The target is a glyoxalase-like domain-containing protein from Streptomycetaceae.

Target sequence: MLRIEAVDPSRISRFWTLLHVDTPMQVSLAKVPAMWIVVQPLIRSVEDEASFLVTQGAEVVGEFEHGLLMRDPEGNPFYLEPNPDLHLLDDGPADLEP

Starting nanobody, numbered sequentially along the chain: QVQLVESGGGLVQAGDSLRLSCAASGLTSSIANMGWFRQAPGREREFVASILVKVNAGYGTDSVKGRFAISRDNAKNTMYLQMNSLKPEDTAVYYCAAKGPGRSFRDYDYWGQGTQVTVSS

In silico complex, binder last:
């Protein structure tokens, strides 16, 4: 998924619509233009996926409200965010005790 | 059931260093992530730094980047926050937090009582 931060979201949304591509895009208002790759884990939580990716040469750059900012082994940035369709345990560590 | 106990807070001068500790006890094998938060009077609690427990990989917010370092001793279940070049703006109650598996991002389950850090000019 592409996240596009735009000074004029309506104008940028219309521009990208001209490409007729199947790439999912989110356009949001921001003070500074940017474009990000957003990855949502298919089978793990954000923290578990980030931990695995670090073993594979990724770096965690920062924690944000929606997830983690990561770099791949060559330093290319991407967001790692929760998958809204992934059902994880909701009953926290306190419910893990017998 | 995880208990978190902070220590190492105090009154210091601007430019000084402090090291905070957070000792975890109880069902500590259930901890997926740990972090430090802070709250100044009249302000909302804000994120400072966090660590991925399984790979001991730490990161922090931009305002403390380069001045604070987070680390964890997995054998002792203790997390540390090394705070260098302290500024009056760093004055706050500092909280240790932890979250278990299966929790949403930034959904912390366990909190310490807090430790006061006061930085005078």
């Amino acid at each position: 998924m592409l996240r596009i931060e735009a000074v004029d979201p309506s104008r940028i949304s219309r521009f990208w619509t001209l490409l007729h591509v199947d790439t999912p895009m989110q356009v949001s208002l921001a003070k500074v233009p940017a474009m990000w790759i957003v990855v949502q884990p298919l089978i793990r939580s954000v923290e578990d996926e980030a931990s695995f990716l670090v073993t594979q040469g990724a770096e965690v750059v920062g924690e944000f409200e929606h997830g983690l900012l990561m770099r791949d082994p060559e330093g290319n940035p991407f967001y790692l965010e929760p998958n809204p369709d992934l059902h994880l345990l909701d009953d926290g560590p306190a419910d893990l005790e017998p | 059931q995880v208990q978190l106990v902070e220590s190492g807070g105090g009154l210091v001068q601007a430019g000084d260093s402090l090291r905070l500790s957070c000792a975890a006890s109880g069902l500590t094998s259930s901890i997926a992530n740990m972090g430090w938060f802070r709250q100044a009077p009249g302000r909302e609690r804000e994120f400072v730094a966090s660590i991925l427990v399984k790979v001991n990989a730490g990161y922090g917010t931009d305002s403390v980047k380069g001045r604070f370092a987070i680390s964890r001793d997995n054998a002792k279940n203790t997390m540390y926050l090394q705070m260098n070049s302290l500024k009056p703006e760093d004055t706050a109650v500092y909280y240790c937090a932890a979250k278990g598996p299966g929790r949403s991002f930034r959904d912390y389950d366990y909190w310490g009582q807090g430790t006061q850090v006061t930085v005078s000019s």

Nothing here was measured: all structures and binding effects are computational predictions.

In the first trial, S30R, K54P and V55T weakened predicted binding, and the starting design remained the running best. The binder's Ser30 had made no steady contact, but in CDR2 its Lys54 had formed a salt bridge with target Asp48, and its Val55 had packed on target Ser51 and Val54. The variant could not be placed reliably. Proline cannot form that bridge and threonine is more polar than valine, so either could have contributed.

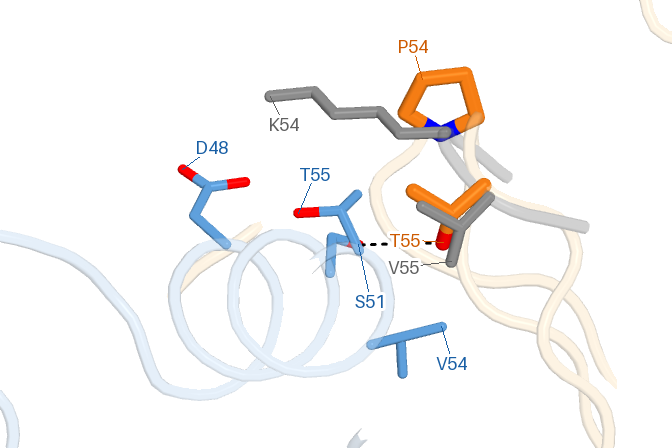
V55T and K54P near target Asp48, Ser51 and Val54, with old side chains gray, new ones orange and target residues blue. Each close-up shows one of several predicted models, with close polar atoms joined by dashes; some don't hold up in repeat predictions, and the text doesn't count them.

Carrying L27Y, S30L and Y110F, the binder formed a predicted interaction that roughly matched that of the running best, which was retained. None of the three original residues had touched the target steadily, consistent with the lack of effect, although the variant's pose was uncertain.

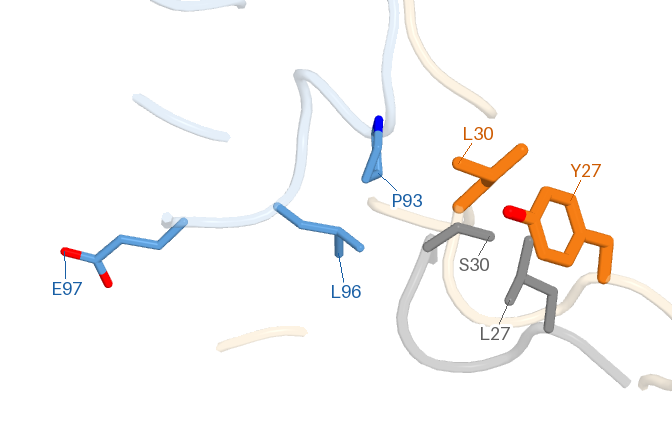
S30L and L27Y with target Pro93, Leu96 and Glu97.

Predicted affinity after L27R and R106L stood below that of the running best, and the pair was dropped. The binder's Leu27 had lacked a steady contact, while Arg106 in CDR3 had rested against target Glu65. With no dependable model of the new complex, the contacts did not explain the decline.

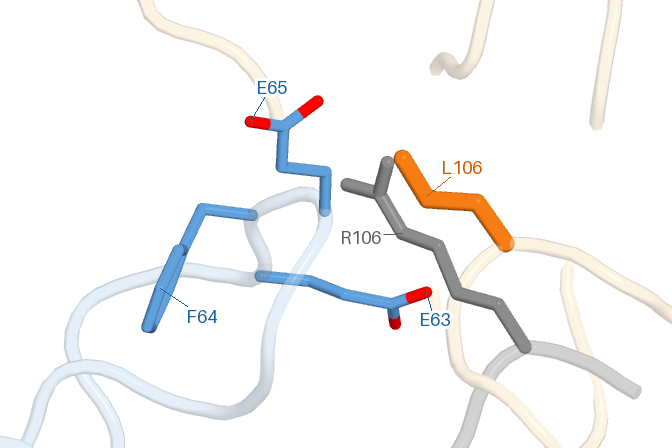
R106L beside target Glu63, Phe64 and Glu65.

L27R with F105L weakened computed binding and was not kept. The binder's Phe105 had lain against a broad target patch that included Val46, Glu47, Glu63, Gly67 and Leu68. No clear pose emerged, but the smaller leucine may have covered this surface less well than a flat aromatic ring.

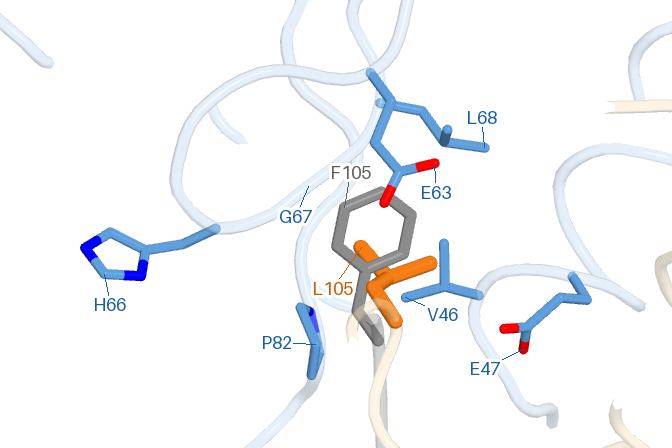
F105L among target Val46, Glu47, Glu63, Gly67 and Leu68.

With L27R, P101N and R106L, the modelled interaction was far stronger than that of the running best, and all three were carried forward. In CDR3, Pro101 had made no steady contact, whereas Asn101 hydrogen-bonded to target Ser45 and Asp48. Leu106 packed on target Glu65, and Arg27 found no lasting partner. The pose also shifted: the binder's Ala32, Lys54 and Ala57 gained packing on target Glu47, Ser51 and Val54, respectively, while its Asn33 and Lys99 lost packing on Glu47.

Since the other two mutations had fared worse on their own, P101N made the difference in this background. Its amide offered hydrogen bonds that proline could not, and removing the ring may also have let the loop settle differently.

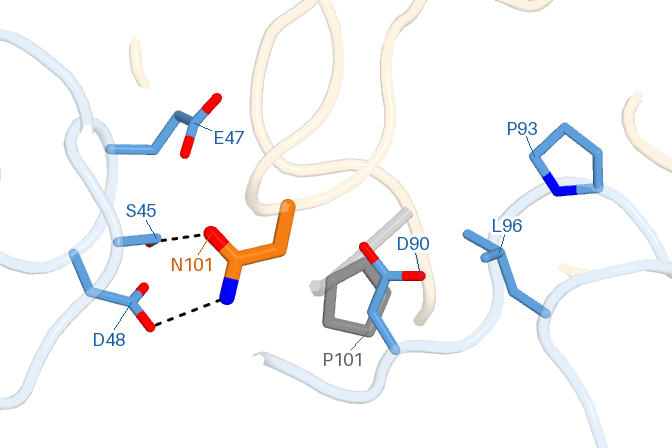
P101N with target Ser45, Glu47 and Asp48.

Expected affinity after G100R and S104P stood above that of the running best, so this variant took its place. The binder's Gly100 had only grazed target Glu47, while Arg100 formed a salt bridge with target Glu97. Position 104 had no steady contact before or after, but nearby Leu106 gained packing on target Glu63 and Phe64 and a backbone hydrogen bond to Glu63. Binder Tyr59 lost touch with target Val61. Replacing glycine and adding proline may have stiffened CDR3 favorably, though neither mutation could be credited alone.

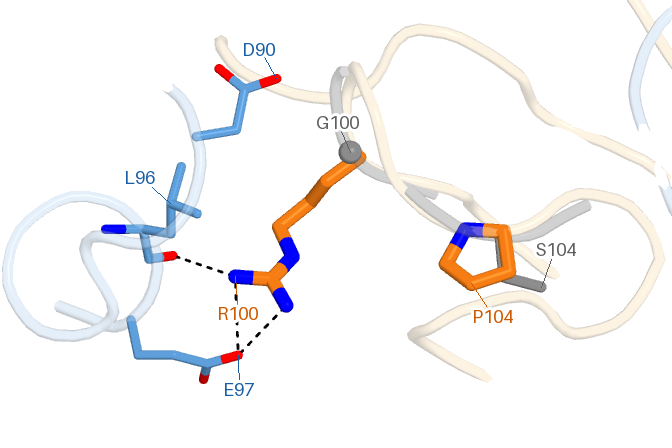
G100R and S104P with target Asp90, Leu96 and Glu97.

R100Y and L106D greatly weakened predicted binding and were discarded. The binder's Tyr100 exchanged the Glu97 bridge for packing on target Gly92 and Pro93. Its Asp106 lost the contacts with target Glu63 and Phe64 and brought a negative charge close to Glu65. That repulsion probably helped outweigh new hydrogen bonds between the backbones of Asp106 and Glu65 and between binder Tyr110 and target Asp95.

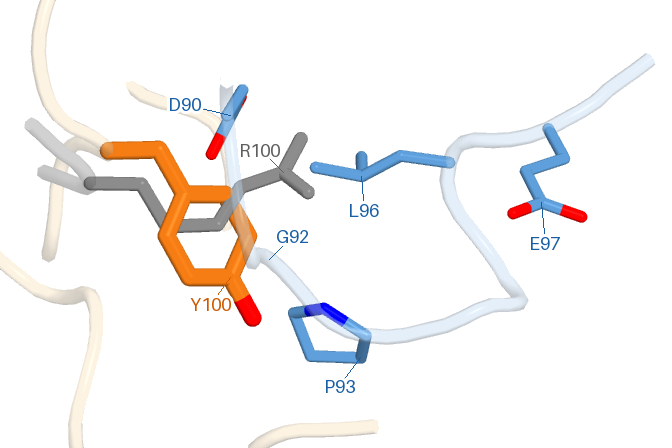
R100Y near target Gly92, Pro93 and Glu97.

Bearing R27N and F105W, the binder made a far weaker computed interaction than the running best, which stayed in place. Its residue 27 had no steady contact in either form. Trp105 covered the same patch as phenylalanine and also touched target His66, but neighboring Leu106 lost its backbone hydrogen bond to Glu63 and its packing on Phe64. The larger ring may have nudged the loop out of position.

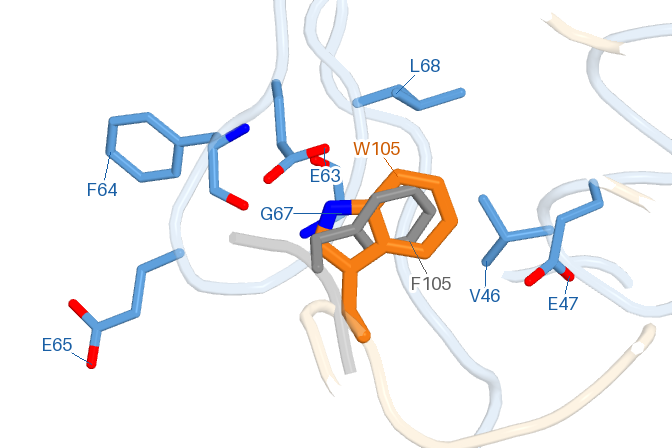
F105W among target Val46, Glu47, Glu63, Gly67 and Leu68.

Predicted affinity after K54P, R100G and G102S fell far below that of the running best, and none was adopted. The binder's Lys54 and Arg100 had formed salt bridges with target Asp48 and Glu97, and the backbone of its Gly102 had hydrogen-bonded to target Glu47. The variant had no trustworthy pose. Both bridging side chains were gone, and serine may have disturbed a turn suited to glycine, but these effects could not be separated.

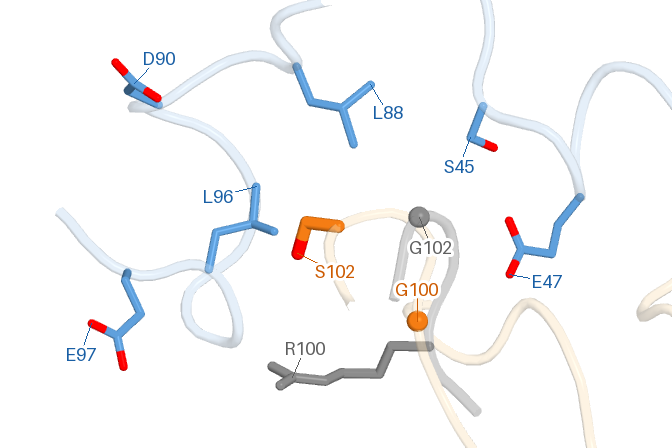
R100G and G102S with target Ser45, Glu47 and Glu97.

R27H and R100I left modelled binding essentially unchanged, and the running best kept both arginines. The binder's His27, like Arg27, made no steady contact, and its Ile100 merely brushed target Glu47. The bridge to Glu97 vanished at no evident cost, suggesting that it had not been essential.

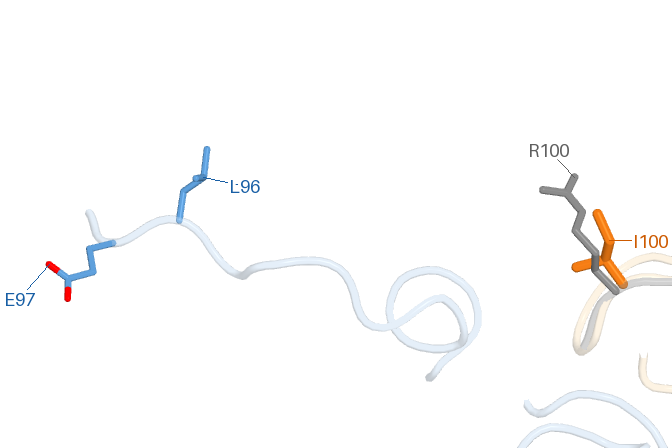
R100I near target Leu96 and Glu97.

With Y59Q and L106F, the predicted interaction was much weaker than that of the running best, and both were set aside. In CDR2, Tyr59 had packed on target Val60, Gly62, Glu63 and Leu68 and hydrogen-bonded to Glu63. Gln59 touched only the stretch from Val60 to Gly62. The binder's Phe106 kept leucine's packing partners but lost the backbone bond to Glu63. Both positions thus loosened their hold on one glutamate, which a new hydrogen bond to it from binder Ser50 apparently could not offset.

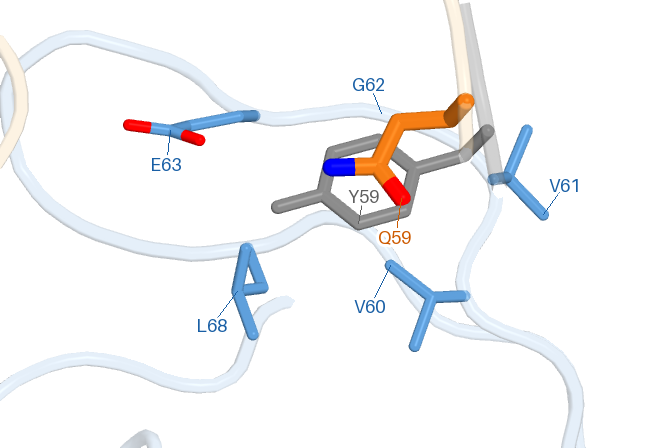
Y59Q against target Val60, Val61, Gly62, Glu63 and Leu68.

Computed affinity after R100N and L106R stood below that of the running best, which was retained. The binder's Asn100 gave up the Glu97 bridge and scarcely reached target Glu47. Its Arg106 gained a salt bridge with target Glu65 but lost the contacts with Glu63 and Phe64. Because losing the Glu97 bridge had been tolerated earlier, position 106 was the likelier cause: a complementary charge seemed worth less there than leucine's fit.

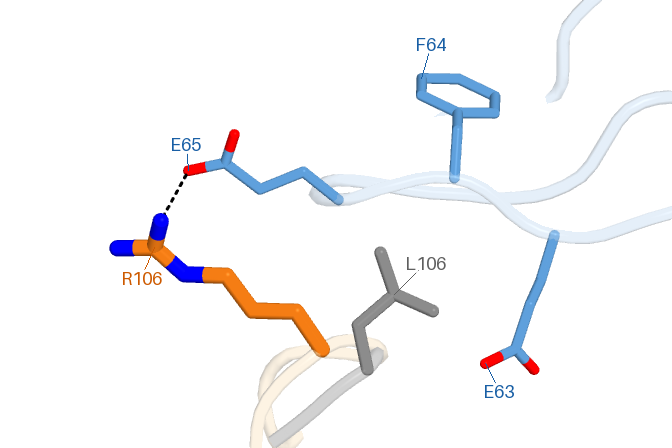
L106R beside target Glu63, Phe64 and Glu65.

Y59R and F105A sharply weakened predicted binding and were not carried forward. Both of the binder's original rings had packed on target Glu63 and Leu68, and without them its placement was uncertain. Alanine presumably left much of that surface bare, and a flexible arginine may have been a poor substitute for tyrosine despite the nearby negative charge.

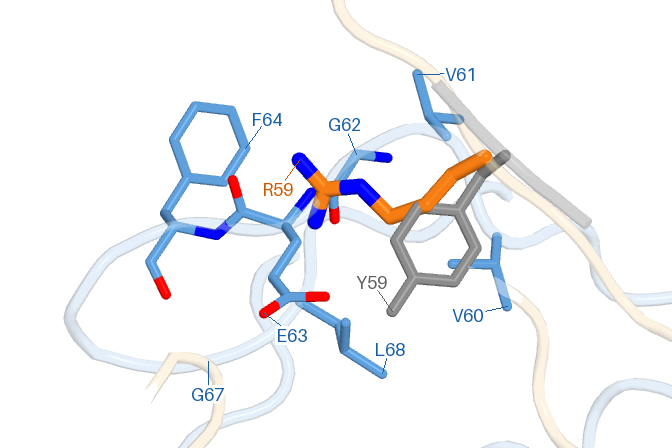
Y59R, laid onto the earlier design's pose, with target Val60, Gly62, Glu63 and Leu68.

Carrying T28V and N33I in CDR1, the binder formed a stronger modelled interaction than the running best and succeeded it. Its residue 28 made no steady contact either way. Asn33 had only skimmed target Glu47 and Glu63, whereas Ile33 packed on Glu47, plausibly exploiting the nonpolar stem of the glutamate. Binder Leu52 lost its contact with Glu47, and Asn101 gained packing on target Ser45 while losing its hydrogen bond to Asp48. The contacts pointed to Ile33, but it was not tested alone.

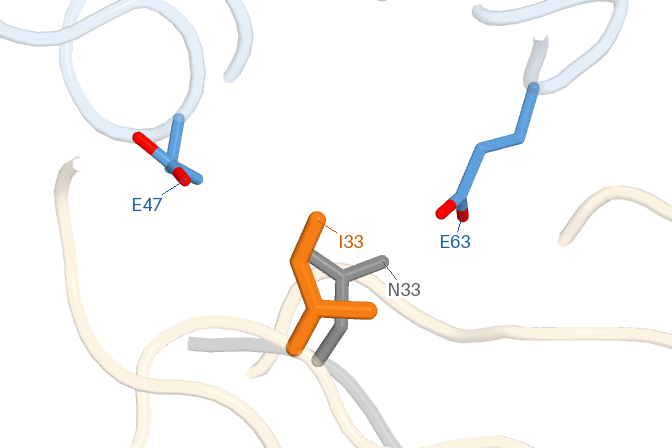
N33I with target Glu47 and Glu63.

Expected affinity after I33A and L52V stood far below that of the running best, and the pair was dropped. The binder's Ile33 and Leu52 had packed on Glu47 and Ala50 of the target helix. No convincing pose was found, but shortening both side chains probably left a gap against that helix.

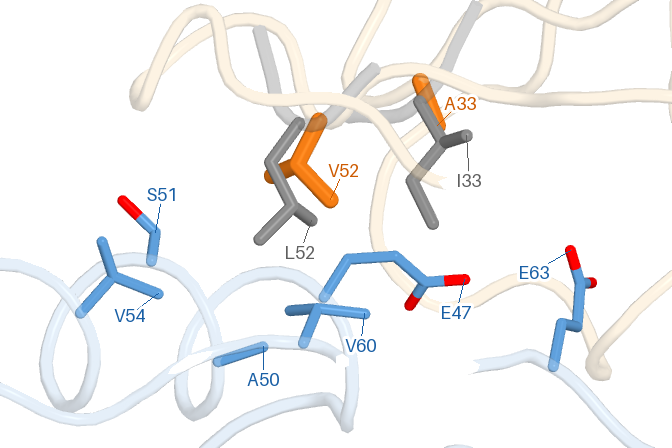
L52V and I33A near target Glu47, Ala50 and Glu63.

F105P, L106I and Y108M greatly weakened computed binding, leaving the running best as it was. All three original CDR3 residues had packed on target Glu63, and both the Leu106 backbone and Tyr108 had hydrogen-bonded to it. The new arrangement could not be modelled reliably. Removing two rings and constraining the backbone with proline plausibly dismantled this cluster.

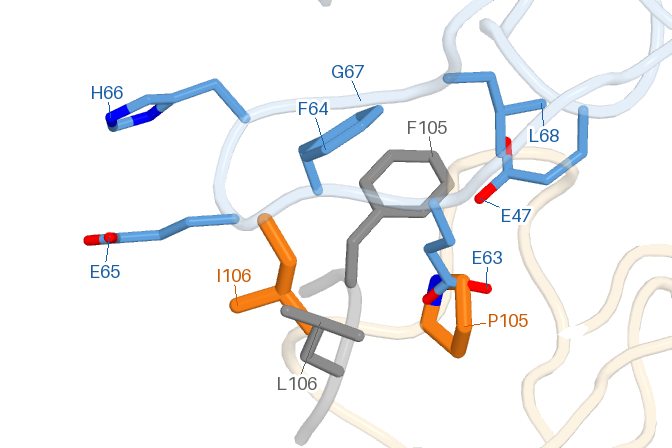
F105P and L106I, laid onto the earlier design's pose, with target Glu47, Glu63, Phe64 and Leu68.

With I33D and S50G, the predicted interaction was far weaker than that of the running best, and neither was kept. The binder's Asp33 lost the packing on target Glu47 and placed a like charge near Glu63, while its Gly50 lost serine's slight contact with Glu63. Binder Asn101 regained its hydrogen bond to target Asp48, but repulsion and lost packing probably dominated.

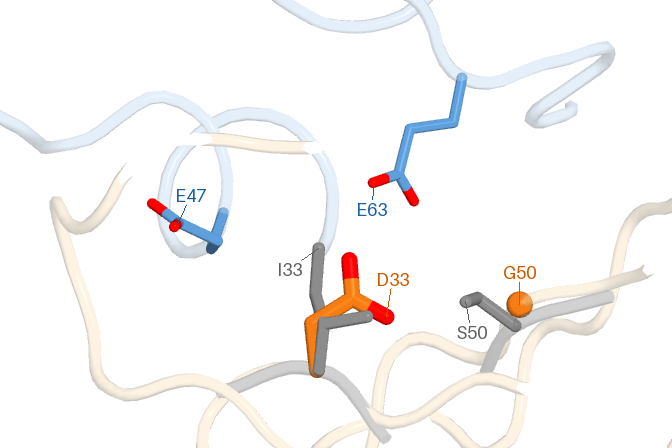
I33D and S50G with target Glu47 and Glu63.

The best design overall carried L27R, T28V, N33I, G100R, P101N, S104P and R106L. It was predicted to bind far better than the starting design, with moderate confidence in the modelled interface.

Final sequence: QVQLVESGGGLVQAGDSLRLSCAASGRVSSIAIMGWFRQAPGREREFVASILVKVNAGYGTDSVKGRFAISRDNAKNTMYLQMNSLKPEDTAVYYCAAKRNGRPFLDYDYWGQGTQVTVSS

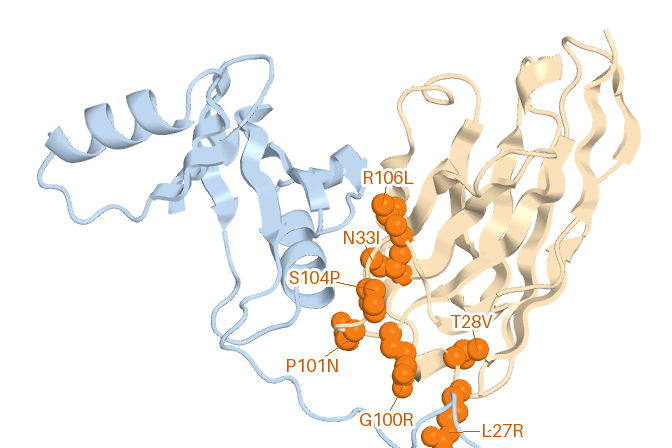
The whole final complex, with the target pale blue, the binder pale orange and side chains that differ from the start as orange spheres.

Overall, the predictions favored a binder that packed closely around target Glu47 and Glu63 and supplied them with polar partners. On the binder, this meant aromatic Tyr59 and Phe105 over Glu63 and Leu68, leucine at 106 against Glu63 and Phe64, and Tyr108 hydrogen-bonding to Glu63. Against the target helix, they favored nonpolar Ile33, Leu52 and Val55, with Lys54 and Lys99 pairing with target Asp48 and Glu47. The clearest single gain came from the binder's Asn101, a small polar residue beside target Ser45. Binder positions 27 and 100 appeared more tolerant, although Arg27 paired with target Asp95 in the final model.

The changes to avoid, all seen in combination with others, were aspartate at binder position 33 or 106, proline at 54, shorter side chains at 33 and 52, and replacement of Tyr59 or Phe105, even with a larger ring at 105. Acidic as this site was, the predictions did not reward added positive charge at the expense of a close fit.